# Reshaping an antibody interface against a Pseudoxanthomonas Hpt domain protein

The starting design is an antibody Fv that lies across a mostly helical face of an Hpt domain-containing protein from Pseudoxanthomas. All structures and outcomes here are computed, and none has been confirmed by experiment.

Target sequence: MKMGREQTPPYPVLAALLGGDGRKMRSILRVFHLSVSKDIEAIEQAAARGQWFVVLRLAHRISIGCRQIGEERMAEELISDVVSAIECARTGAGSFARQFRGARHGLIQVLNLAEAYAAADELDSVA

Starting design: VH: EVQLVQSGAEVKKPGASVKVSCKASGFTIPDYKMHWVRQRPGQGLEWIGWIFPGFSSTMFDPKFQGKARITVDASISTAYLELSRLRSDDTAVYYCSRTQFLYWGQGTLVTVSS VL: AVVMTQTPLSLPVTLGQPASISCKSSQSIVSYNGKSLINWFQQRPGQSPKRLIYLASNRSSGVPDRFSGSGSGTDFTLKISRVEAEDLGVYYCWQIYYITYTFGQGTKLEIK

Co-folded model of the target and the binder:
């Protein structure tokens, strides 16, 4: 039986998968941060060119990464938001960039959260 | 030991450009986001932007977009900040930093005056 | 842009007594999943900053339990229940909510 919820480690799904190995968790979160940052830029470029299959593939790739670190809600909302943004752009109801802005902001929050955890592990290992 | 060693102070005229260097040791530079931050006299810290050198990816605060350029020469483990079209209110100490500000360079004073 | 305002800028203390440092953001920094995206850092003289508290209230590994963080929305507090000599230095809050990173001005904890 676990004591206290305030001491639950960040990313409990990832921690369970890795047996609480902080070094491995930091490595995975760092790769996640780099990969998703690149994929966000690639989504915006592909959308500007109307390459909607590429946009969906990239969004799917990001959503898989999000699930792996336990960000299930972001994974689901990203796919829903990207599908909506594509539909807006294809029907002329709006631009992809405008419709995607909320999801982009949510991803930035997830990325910055992941980096905060990785920095904690680095501080602990510096001694 | 992680160390970030910056280039020396600069005095510039309005309209000029400046390029500040930050030499890194104690880590593999392409693996880490490198930040630039400034502190103007009497003001708090302002984030300028970062670079992930291994992916050549950058991000900037909107007020520095098009004014700041961040690059890395991995062969000499050195990051650079270039600022263009300098104004007197760009007078500040400029810092490089790694990964959420765990490590800081010593700062480089850039003075912009006519 | 988000402004992070720390108060006080200088906090004289007596060792063994509590200390409290405030950080106020100009806009909410609560994420869609309810996390307050703010970190607290300590910088002792001559040392690099160290993260004390992440996500408003979580102590980083190795940080003594005399440090606690609280708050939500726009108002955040770092508390030290009993100040020790090693706690002297400058404390910064830092938001990680937006693509732009914003720091508080710093609070210097010093002996009365």
């Amino acid at each position: 039986m676990k004591m206290g919820r305030e001491q639950t480690p960040p990313y409990p799904v990832l921690a369970a998968l890795l047996g609480g190995d902080g070094r491995k968790m930091r490595s995975i979160l760092r790769v996640f941060h780099l990969s998703v940052s690149k994929d966000i830029e690639a989504i915006e470029q592909a959308a500007a060119r109307g390459q909607w299959f590429v946009v969906l593939r990239l969004a799917h790739r990001i959503s898989i990464g999000c699930r792996q670190i336990g960000e299930e809600r972001m994974a689901e909302e990203l796919i829903s938001d990207v599908v909506s943004a594509i539909e807006c752009a294809r029907t002329g109801a709006g631009s992809f960039a405008r419709q995607f802005r909320g999801a982009r902001h949510g991803l930035i929050q997830v990325l910055n959260l992941a980096e905060a955890y990785a920095a904690a592990d680095e501080l602990d290992s510096v001694a | 030991e992680v160390q970030l060693v910056q280039s020396g102070a600069e005095v510039k005229k309005p309209g000029a450009s400046v390029k500040v260097s930050c030499k890194a040791s104690g880590f593999t530079i392409p693996d880490y986001k490198m930040h630039w931050v400034r502190q103007r006299p009497g003001q708090g810290l302002e984030w300028i932007g970062w670079i992930f050198p291994g992916f050549s990816s950058t991000m900037f605060d909107p007020k520095f977009q098009g004014k700041a350029r961040i690059t890395v020469d991995a062969s000499i483990s050195t990051a650079y900040l270039e600022l263009s079209r300098l104004r007197s209110d760009d007078t500040a100490v400029y810092y490089c930093s790694r990964t959420q500000f765990l490590y800081w360079g010593q700062g480089t004073l850039v003075t912009v005056s006519s | 842009a988000v402004v992070m305002t720390q108060t006080p800028l200088s906090l004289p203390v007596t060792l063994g007594q509590p200390a409290s440092i405030s950080c106020k953001s100009s806009q909410s920094i609560v994420s869609y999943n309810g996390k307050s995206l703010i970190n607290w850092f300590q910088q002792r003289p001559g040392q690099s900053p160290k993260r004390l508290i992440y996500l408003a209230s979580n102590r980083s590994s190795g940080v003594p339990d005399r440090f606690s963080g609280s708050g939500s929305g726009t108002d955040f507090t770092l508390k030290i229940s009993r100040v020790e000599a090693e706690d002297l230095g400058v404390y910064y809050c830092w938001q990680i909510y937006y693509i732009t990173y914003t720091f508080g001005q710093g609070t210097k904890l010093e002996i009365k």

Numbering is sequential along each chain. Binder residues are marked VH or VL, and unmarked residues belong to the target.

VH Phe52 and VH Phe55 rest on the helix bearing His33, Leu34 and Lys38. VH Lys33 and VH Arg98 form salt bridges with Glu115 and Glu122, respectively, and VH Gln100 hydrogen-bonds to Glu115. The VL loops follow the target from His105 to Asp124, with VL Tyr32 reaching over to hydrogen-bond to Glu71. This design is the first lead, and each round is compared with the current lead.

## Round 1: VH Phe52→Leu

With leucine at VH 52, predicted affinity is about the same, and the lead keeps phenylalanine. The ring touches His33 and Leu34, while leucine touches Leu34 and Ser37. One contact may simply make up for the other.

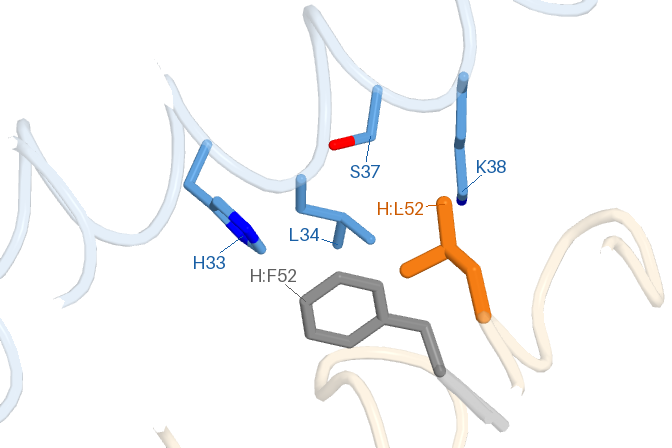
VH Phe52→Leu beside His33, Leu34, Ser37 and Lys38, with the old side chain gray, the new one orange and target residues blue. Here and below, any dashes link polar atoms that lie close in one sampled model; the description keeps to bonds found in a majority of the models.

## Round 2: VH Gln100→Asp / VH Tyr103→Phe / VL Leu37→Trp

These three mutations are predicted to be harmful together and are dropped. The variant has no reliable pose, so any explanation is tentative. Aspartate would put a negative charge by Glu115, where glutamine made a hydrogen bond, and tryptophan might crowd the leucine's site on Gln109 and Leu113. VH Tyr103 has little contact to lose.

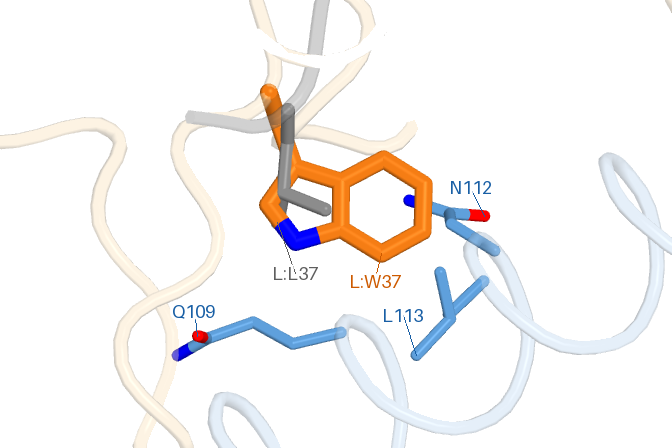
VL Leu37→Trp with Gln109, Asn112 and Leu113.

## Round 3: VH Phe52→Trp / VH Phe55→Trp / VL Leu37→Phe / VL Tyr98→Glu

This combination is predicted to bind far better and becomes the current lead. VH Trp52 keeps the His33 and Leu34 contacts and adds Ser37. VH Trp55 extends from Leu34 and Lys38 to Ser37 and Glu41, giving Glu41 a hydrogen bond that a phenylalanine ring cannot donate. VL Phe37 adds Asn112 to the leucine's contacts.

Where VL Tyr98 only leaned on His105, glutamate hydrogen-bonds to it, forms a salt bridge with Arg104 and makes a backbone hydrogen bond to Asn112. The pose shifts, and VH Arg98 loses its bridge to Glu122. Broader packing and complementary charge probably outweigh that loss, although no single mutation can be given the credit.

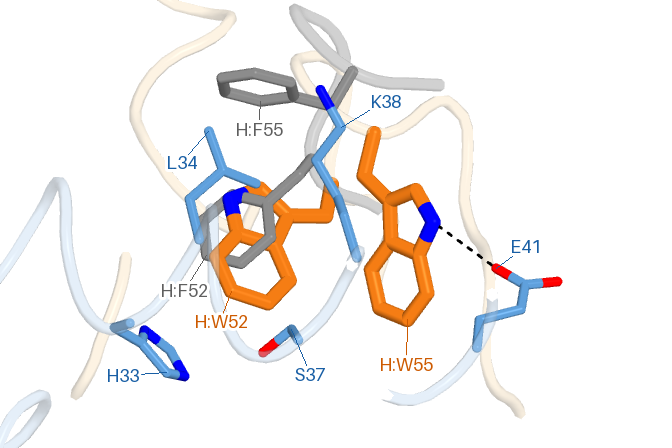
VH Phe55→Trp and VH Phe52→Trp with His33, Leu34, Ser37, Lys38 and Glu41.

## Round 4: VL Ser60→Phe

Predicted affinity is higher with phenylalanine at VL 60, and the mutation is carried forward. Serine has no lasting contact with the target, whereas the ring settles on Ala120 and Leu123, a nonpolar patch that plausibly suits it. Elsewhere, VH Arg98 regains its bridge to Glu122, and VH Gly54 gains a backbone hydrogen bond to Lys38, so part of the benefit may be indirect.

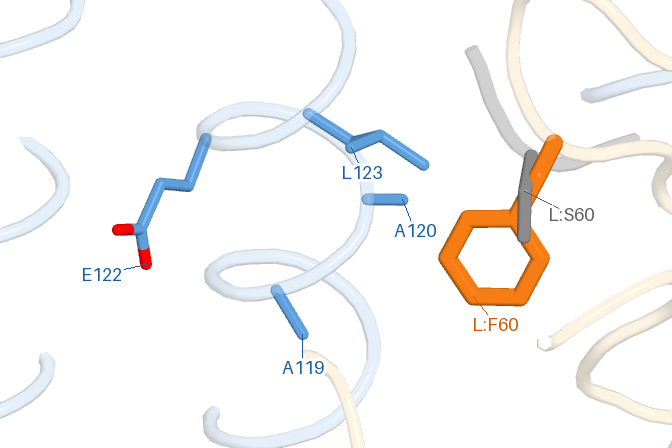
VL Ser60→Phe with Ala119, Ala120, Glu122 and Leu123.

## Round 5: VH Lys33→Tyr / VH Gln100→Asn / VL Ile96→His

The triple mutant is predicted to bind far worse, so the lead stands. Its placement on the target is too uncertain to read contacts from. In the lead, VH Lys33 and VH Gln100 both engage Glu115, and VL Ile96 makes a backbone hydrogen bond to Asn112. Removing the lysine's charge while shortening the glutamine may leave Glu115 poorly partnered.

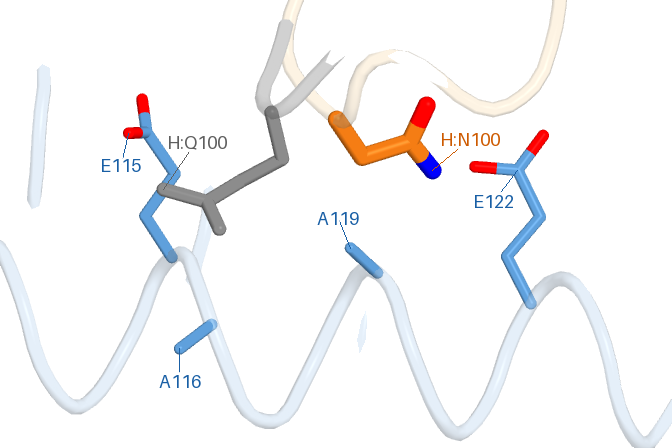
VH Gln100→Asn, laid onto the earlier design's pose, with Glu115, Ala116, Ala119 and Glu122.

## Round 6: VL Ile38→Leu

Leucine at VL 38 is predicted to be harmless but brings no gain, and it is not kept. Neither isomer makes steady contact with the target, which fits the unchanged result.

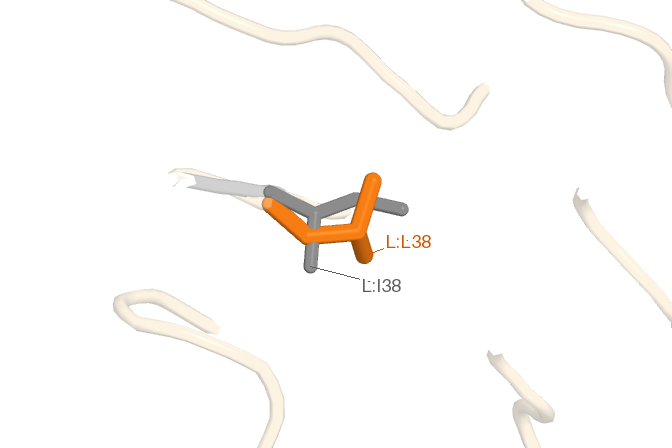
VL Ile38→Leu, with no target residue near enough to draw.

## Round 7: VH Gln100→Tyr / VL Val30→Pro / VL Ile99→Tyr

Together these mutations are predicted to be helpful, and all three enter the lead. VH Tyr100 gives up the glutamine's hydrogen bond to Glu115 but still lies against Glu115, Ala116 and Ala119, so that bond appears dispensable. VL Tyr99 retains the isoleucine's contact with Ile108 and also reaches Ser37, where it packs and hydrogen-bonds.

VL Pro30 only grazes Gln109, as valine did, though neighbouring VL Ser31 gains a backbone hydrogen bond there. Spanning two helices with VL Tyr99 is an attractive explanation, but this round does not isolate it.

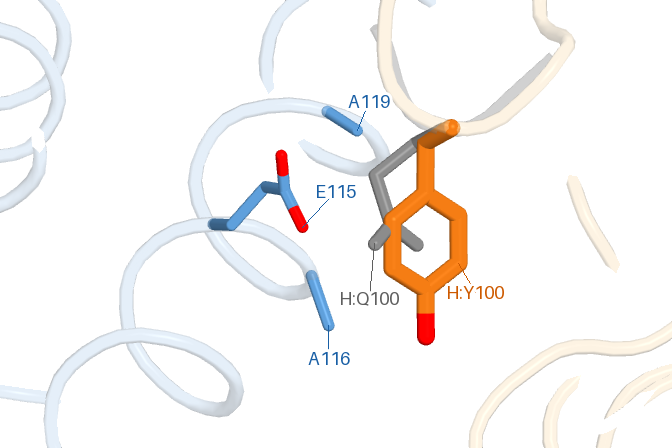
VH Gln100→Tyr with Glu115, Ala116 and Ala119.

## Round 8: VH Gly54→Asp / VH Trp55→Tyr / VL Ile96→Asn

Predicted affinity is far lower for this set, and it is discarded. VH Asp54 replaces a backbone hydrogen bond to Lys38 with a salt bridge, and VL Asn96 turns a faint contact with Asn112 into a hydrogen bond. However, VH Tyr55 holds only Lys38, losing Ser37 and Glu41. The pose also shifts, breaking the salt bridges to Glu115 and Glu122. The new polar contacts seem to be worth less than the network they displace.

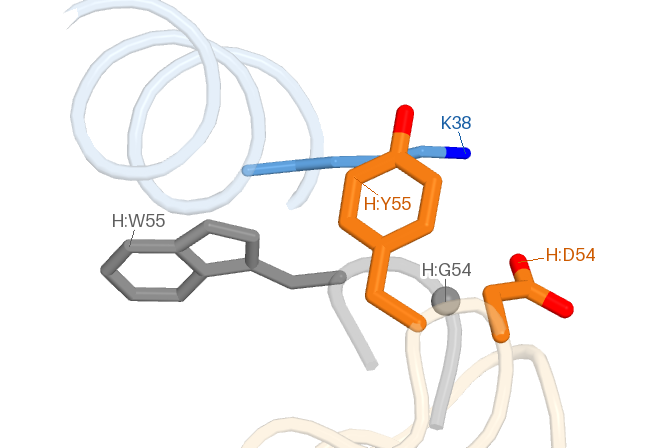
VH Trp55→Tyr and VH Gly54→Asp near Lys38, with the old binder laid onto the new pose.

## Round 9: VH Tyr103→Trp

The tryptophan variant is predicted to bind about as well as the current lead, which keeps tyrosine. The larger ring rests on Glu122 and Leu123, which tyrosine only brushes. Added contact alone does not ensure higher predicted affinity.

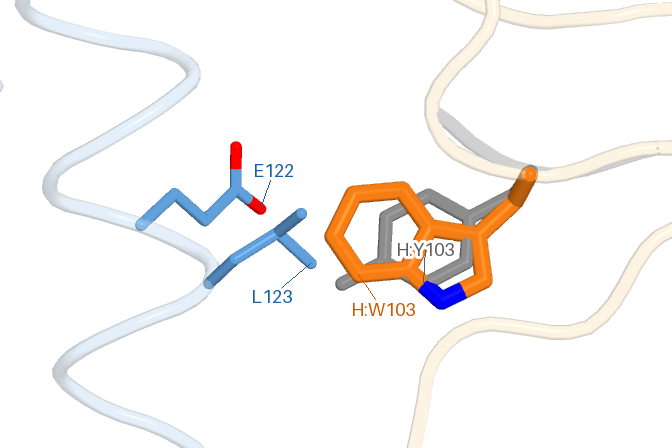
VH Tyr103→Trp with Glu122 and Leu123.

## Round 10: VH Trp52→Tyr / VH Arg98→Tyr / VL Glu98→Ile / VL Tyr101→Lys

With these four mutations the design is predicted to bind far worse, and none is kept. VH Tyr52 adds hydrogen bonds to His33 and Ser37, but the other three new residues find no stable contact in a shifted pose. Gone are the VH Arg98 bridge to Glu122 and the VL Glu98 contacts with Arg104, His105, Ile108 and Asn112. Losing both charged anchors is the likeliest cause, since VL Tyr101 hardly touched the target.

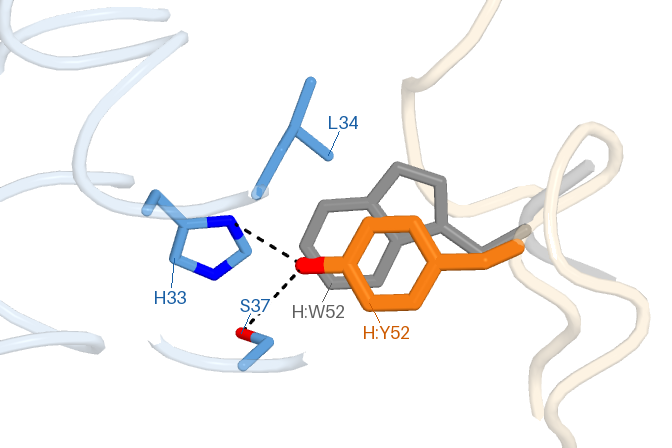
VH Trp52→Tyr with His33, Leu34 and Ser37.

## Round 11: VH Trp52→Gly / VL Ser31→Asp / VL Tyr32→His

This trio is predicted to be harmful, leaving the lead unchanged. Glycine has no side chain to cover His33 and Leu34, and VL Asp31 loses the backbone hydrogen bond to Gln109. VL His32 preserves the tyrosine's contacts, including the bond to Glu71, and adds Leu113. The cost therefore seems to lie more with the first two mutations.

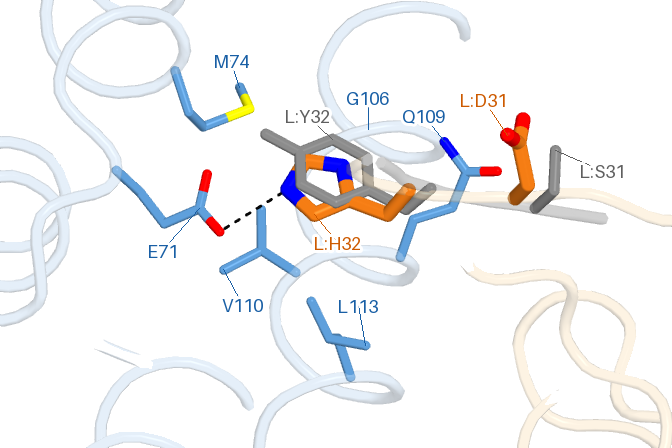
VL Tyr32→His and VL Ser31→Asp with Glu71, Gln109, Val110 and Leu113.

## Round 12: VL Tyr97→Phe / VL Tyr99→Asp / VL Tyr101→Arg

Replacing these three tyrosines makes predicted affinity far lower, so the lead retains them. VL Tyr97 rests on His105, VL Tyr99 spans Ser37 and Ile108, and VL Tyr101 skims Glu115. None of their replacements holds a contact. A short, charged aspartate looks especially ill suited to nonpolar Ile108, though the effects cannot be separated.

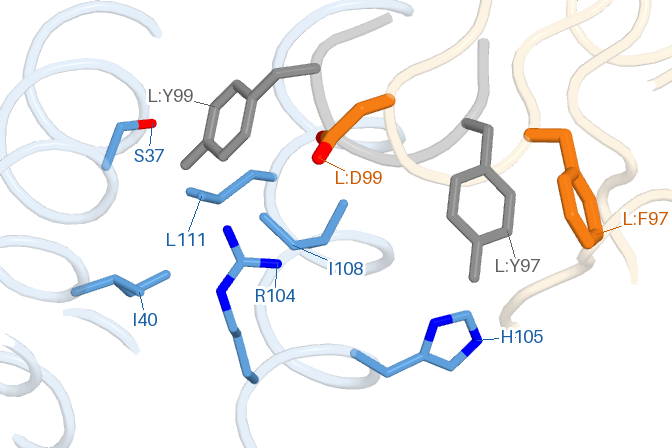
VL Tyr99→Asp and VL Tyr97→Phe with Ser37, Arg104, His105 and Ile108.

## Round 13: VH Trp52→Leu / VL Ile29→Val / VL Tyr99→Trp

This variant is predicted to bind worse and is set aside. VH Leu52 keeps Leu34 but loses His33. VL Trp99 still covers Ser37 and Ile108 and adds Leu111, yet lacks the hydrogen bond to Ser37. Either loss could matter, while VL position 29 has no steady contact before or after.

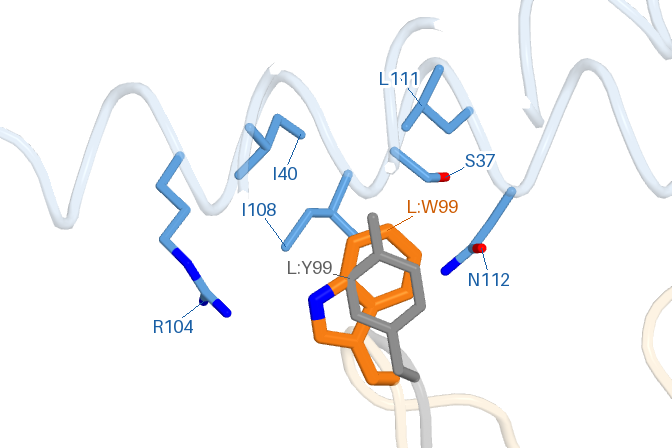
VL Tyr99→Trp with Ser37, Ile40, Ile108 and Leu111.

## Round 14: VH Tyr32→Lys / VH Gly54→Asn / VL Pro30→Glu / VL Tyr101→Pro

The four mutations are predicted to be very harmful as a group and are rejected. No dependable pose emerges to explain why. In the lead, VH Tyr32 packs against Arg30 and hydrogen-bonds to it, so lysine could introduce repulsion. The glycine and proline changes might also reshape loops, including the one that carries the VH Gly54 bond to Lys38.

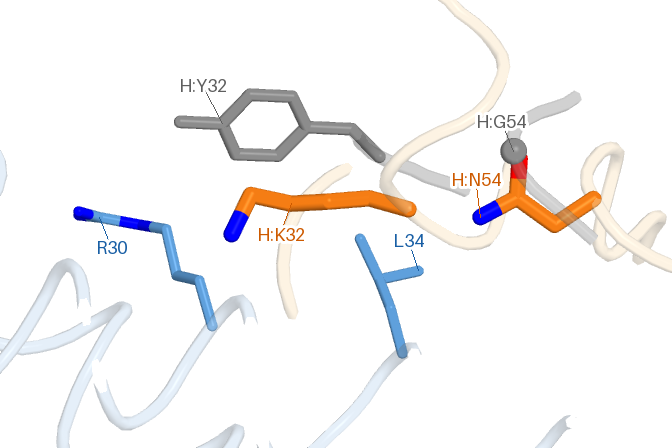
VH Tyr32→Lys and VH Gly54→Asn with Arg30 and Leu34.

## Round 15: VL Pro30→Phe / VL Tyr54→His / VL Phe60→Pro

Predicted affinity is lower with these mutations, and the current lead stays. VL Phe30 finds His105, and VL His54 trades Ala120 for Ala116 and a hydrogen bond to Glu122. VL Pro60 gives up Ala120 and Leu123, and the VH Arg98 bridge to Glu122 disappears. This reverses gains from round 4, which probably contributes to the decline.

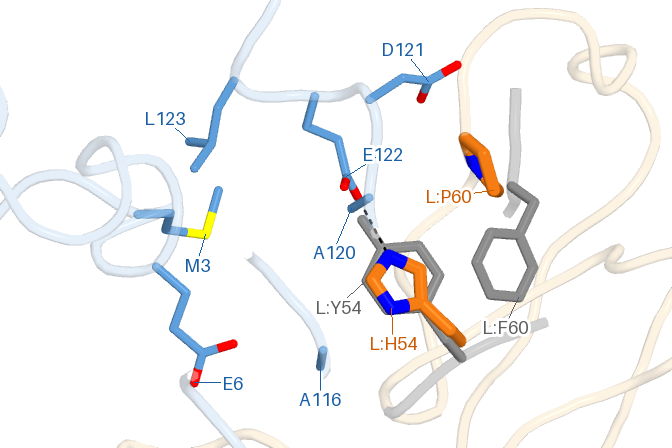
VL Tyr54→His and VL Phe60→Pro with Ala116, Ala120, Asp121, Glu122 and Leu123.

## Round 16: VL Tyr32→Phe / VL Ser61→Asp / VL Tyr99→Trp

The combination is predicted to bind worse and is not adopted. Lacking a hydroxyl, VL Phe32 loses the hydrogen bond to Glu71, although VL Asn33 picks one up. VL Trp99 again packs without bonding to Ser37. VL Asp61 brings a negative charge close to Asp124, where serine had rested, so repulsion may add to the cost.

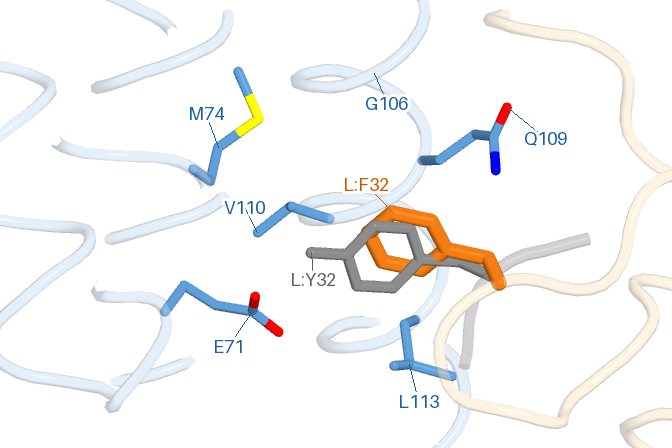
VL Tyr32→Phe with Glu71, Gln109, Val110 and Leu113.

## Round 17: VH Gly54→Pro / VH Tyr100→His / VL Tyr32→Phe / VL Tyr99→Phe

For this set, predicted affinity is far lower, and the lead is retained. VH Pro54 loses the backbone hydrogen bond to Lys38, and VH His100 keeps Ala116 and Ala119 but leaves Glu115. VL Phe32 again cedes the Glu71 bond to VL Asn33, while VL Phe99 holds Ile108 and lets go of Ser37. These scattered losses probably add up.

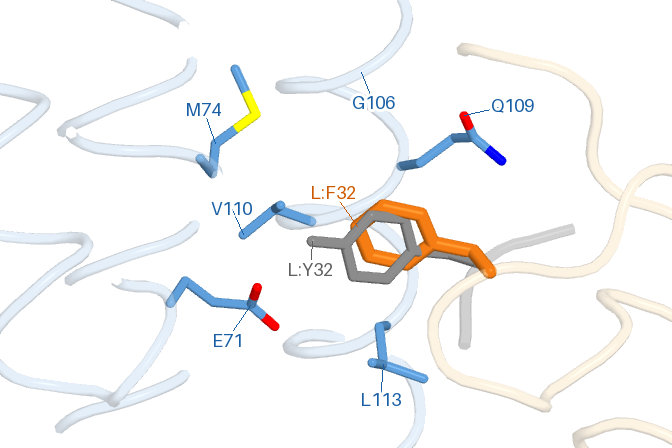
VL Tyr32→Phe with Glu71, Met74, Gln109, Val110 and Leu113.

## The final design

The best design overall is the lead from round 7, which has a confidently modelled interface and is predicted to bind far better than the start. It carries VH Phe52→Trp / VH Phe55→Trp / VH Gln100→Tyr / VL Val30→Pro / VL Leu37→Phe / VL Ser60→Phe / VL Tyr98→Glu / VL Ile99→Tyr.

Final sequence: VH: EVQLVQSGAEVKKPGASVKVSCKASGFTIPDYKMHWVRQRPGQGLEWIGWIWPGWSSTMFDPKFQGKARITVDASISTAYLELSRLRSDDTAVYYCSRTYFLYWGQGTLVTVSS VL: AVVMTQTPLSLPVTLGQPASISCKSSQSIPSYNGKSFINWFQQRPGQSPKRLIYLASNRFSGVPDRFSGSGSGTDFTLKISRVEAEDLGVYYCWQIYEYTYTFGQGTKLEIK

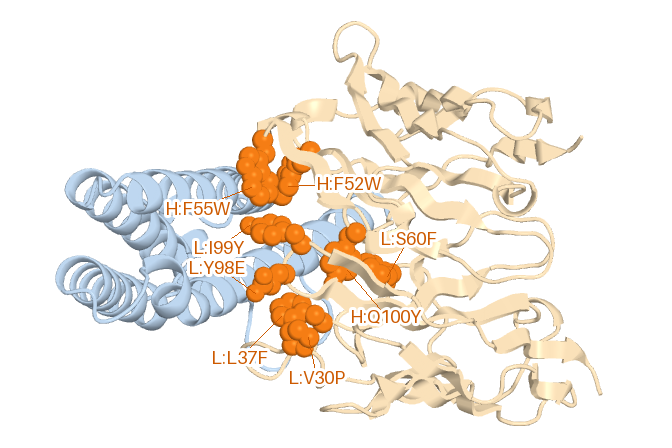
The whole final complex, with the target pale blue, the binder pale orange and side chains that differ from the start as orange spheres.

## What this target wants from a binder

The predictions favor aromatic side chains spread across the helices: VH Trp52 on His33 and Leu34, VH Tyr100 on Glu115, Ala116 and Ala119, VL Phe37 on Gln109, Asn112 and Leu113, and VL Phe60 on Ala120 and Leu123. Only VL Phe60 shows its benefit alone, so the other preferences are inferred from combinations.

Beside polar target residues, they favor rings that also hydrogen-bond, as VH Trp55 does to Glu41, VL Tyr99 to Ser37 and VL Tyr32 to Glu71. They also favor opposite charges, pairing VH Lys33 with Glu115, VH Arg98 with Glu122 and VL Glu98 with Arg104.

Predicted affinity falls in combinations that remove those charges, shrink VH Trp52, replace VH Gly54 or VL Tyr99, or put an acid next to Asp124. A new contact is best judged alongside everything it displaces elsewhere in the interface.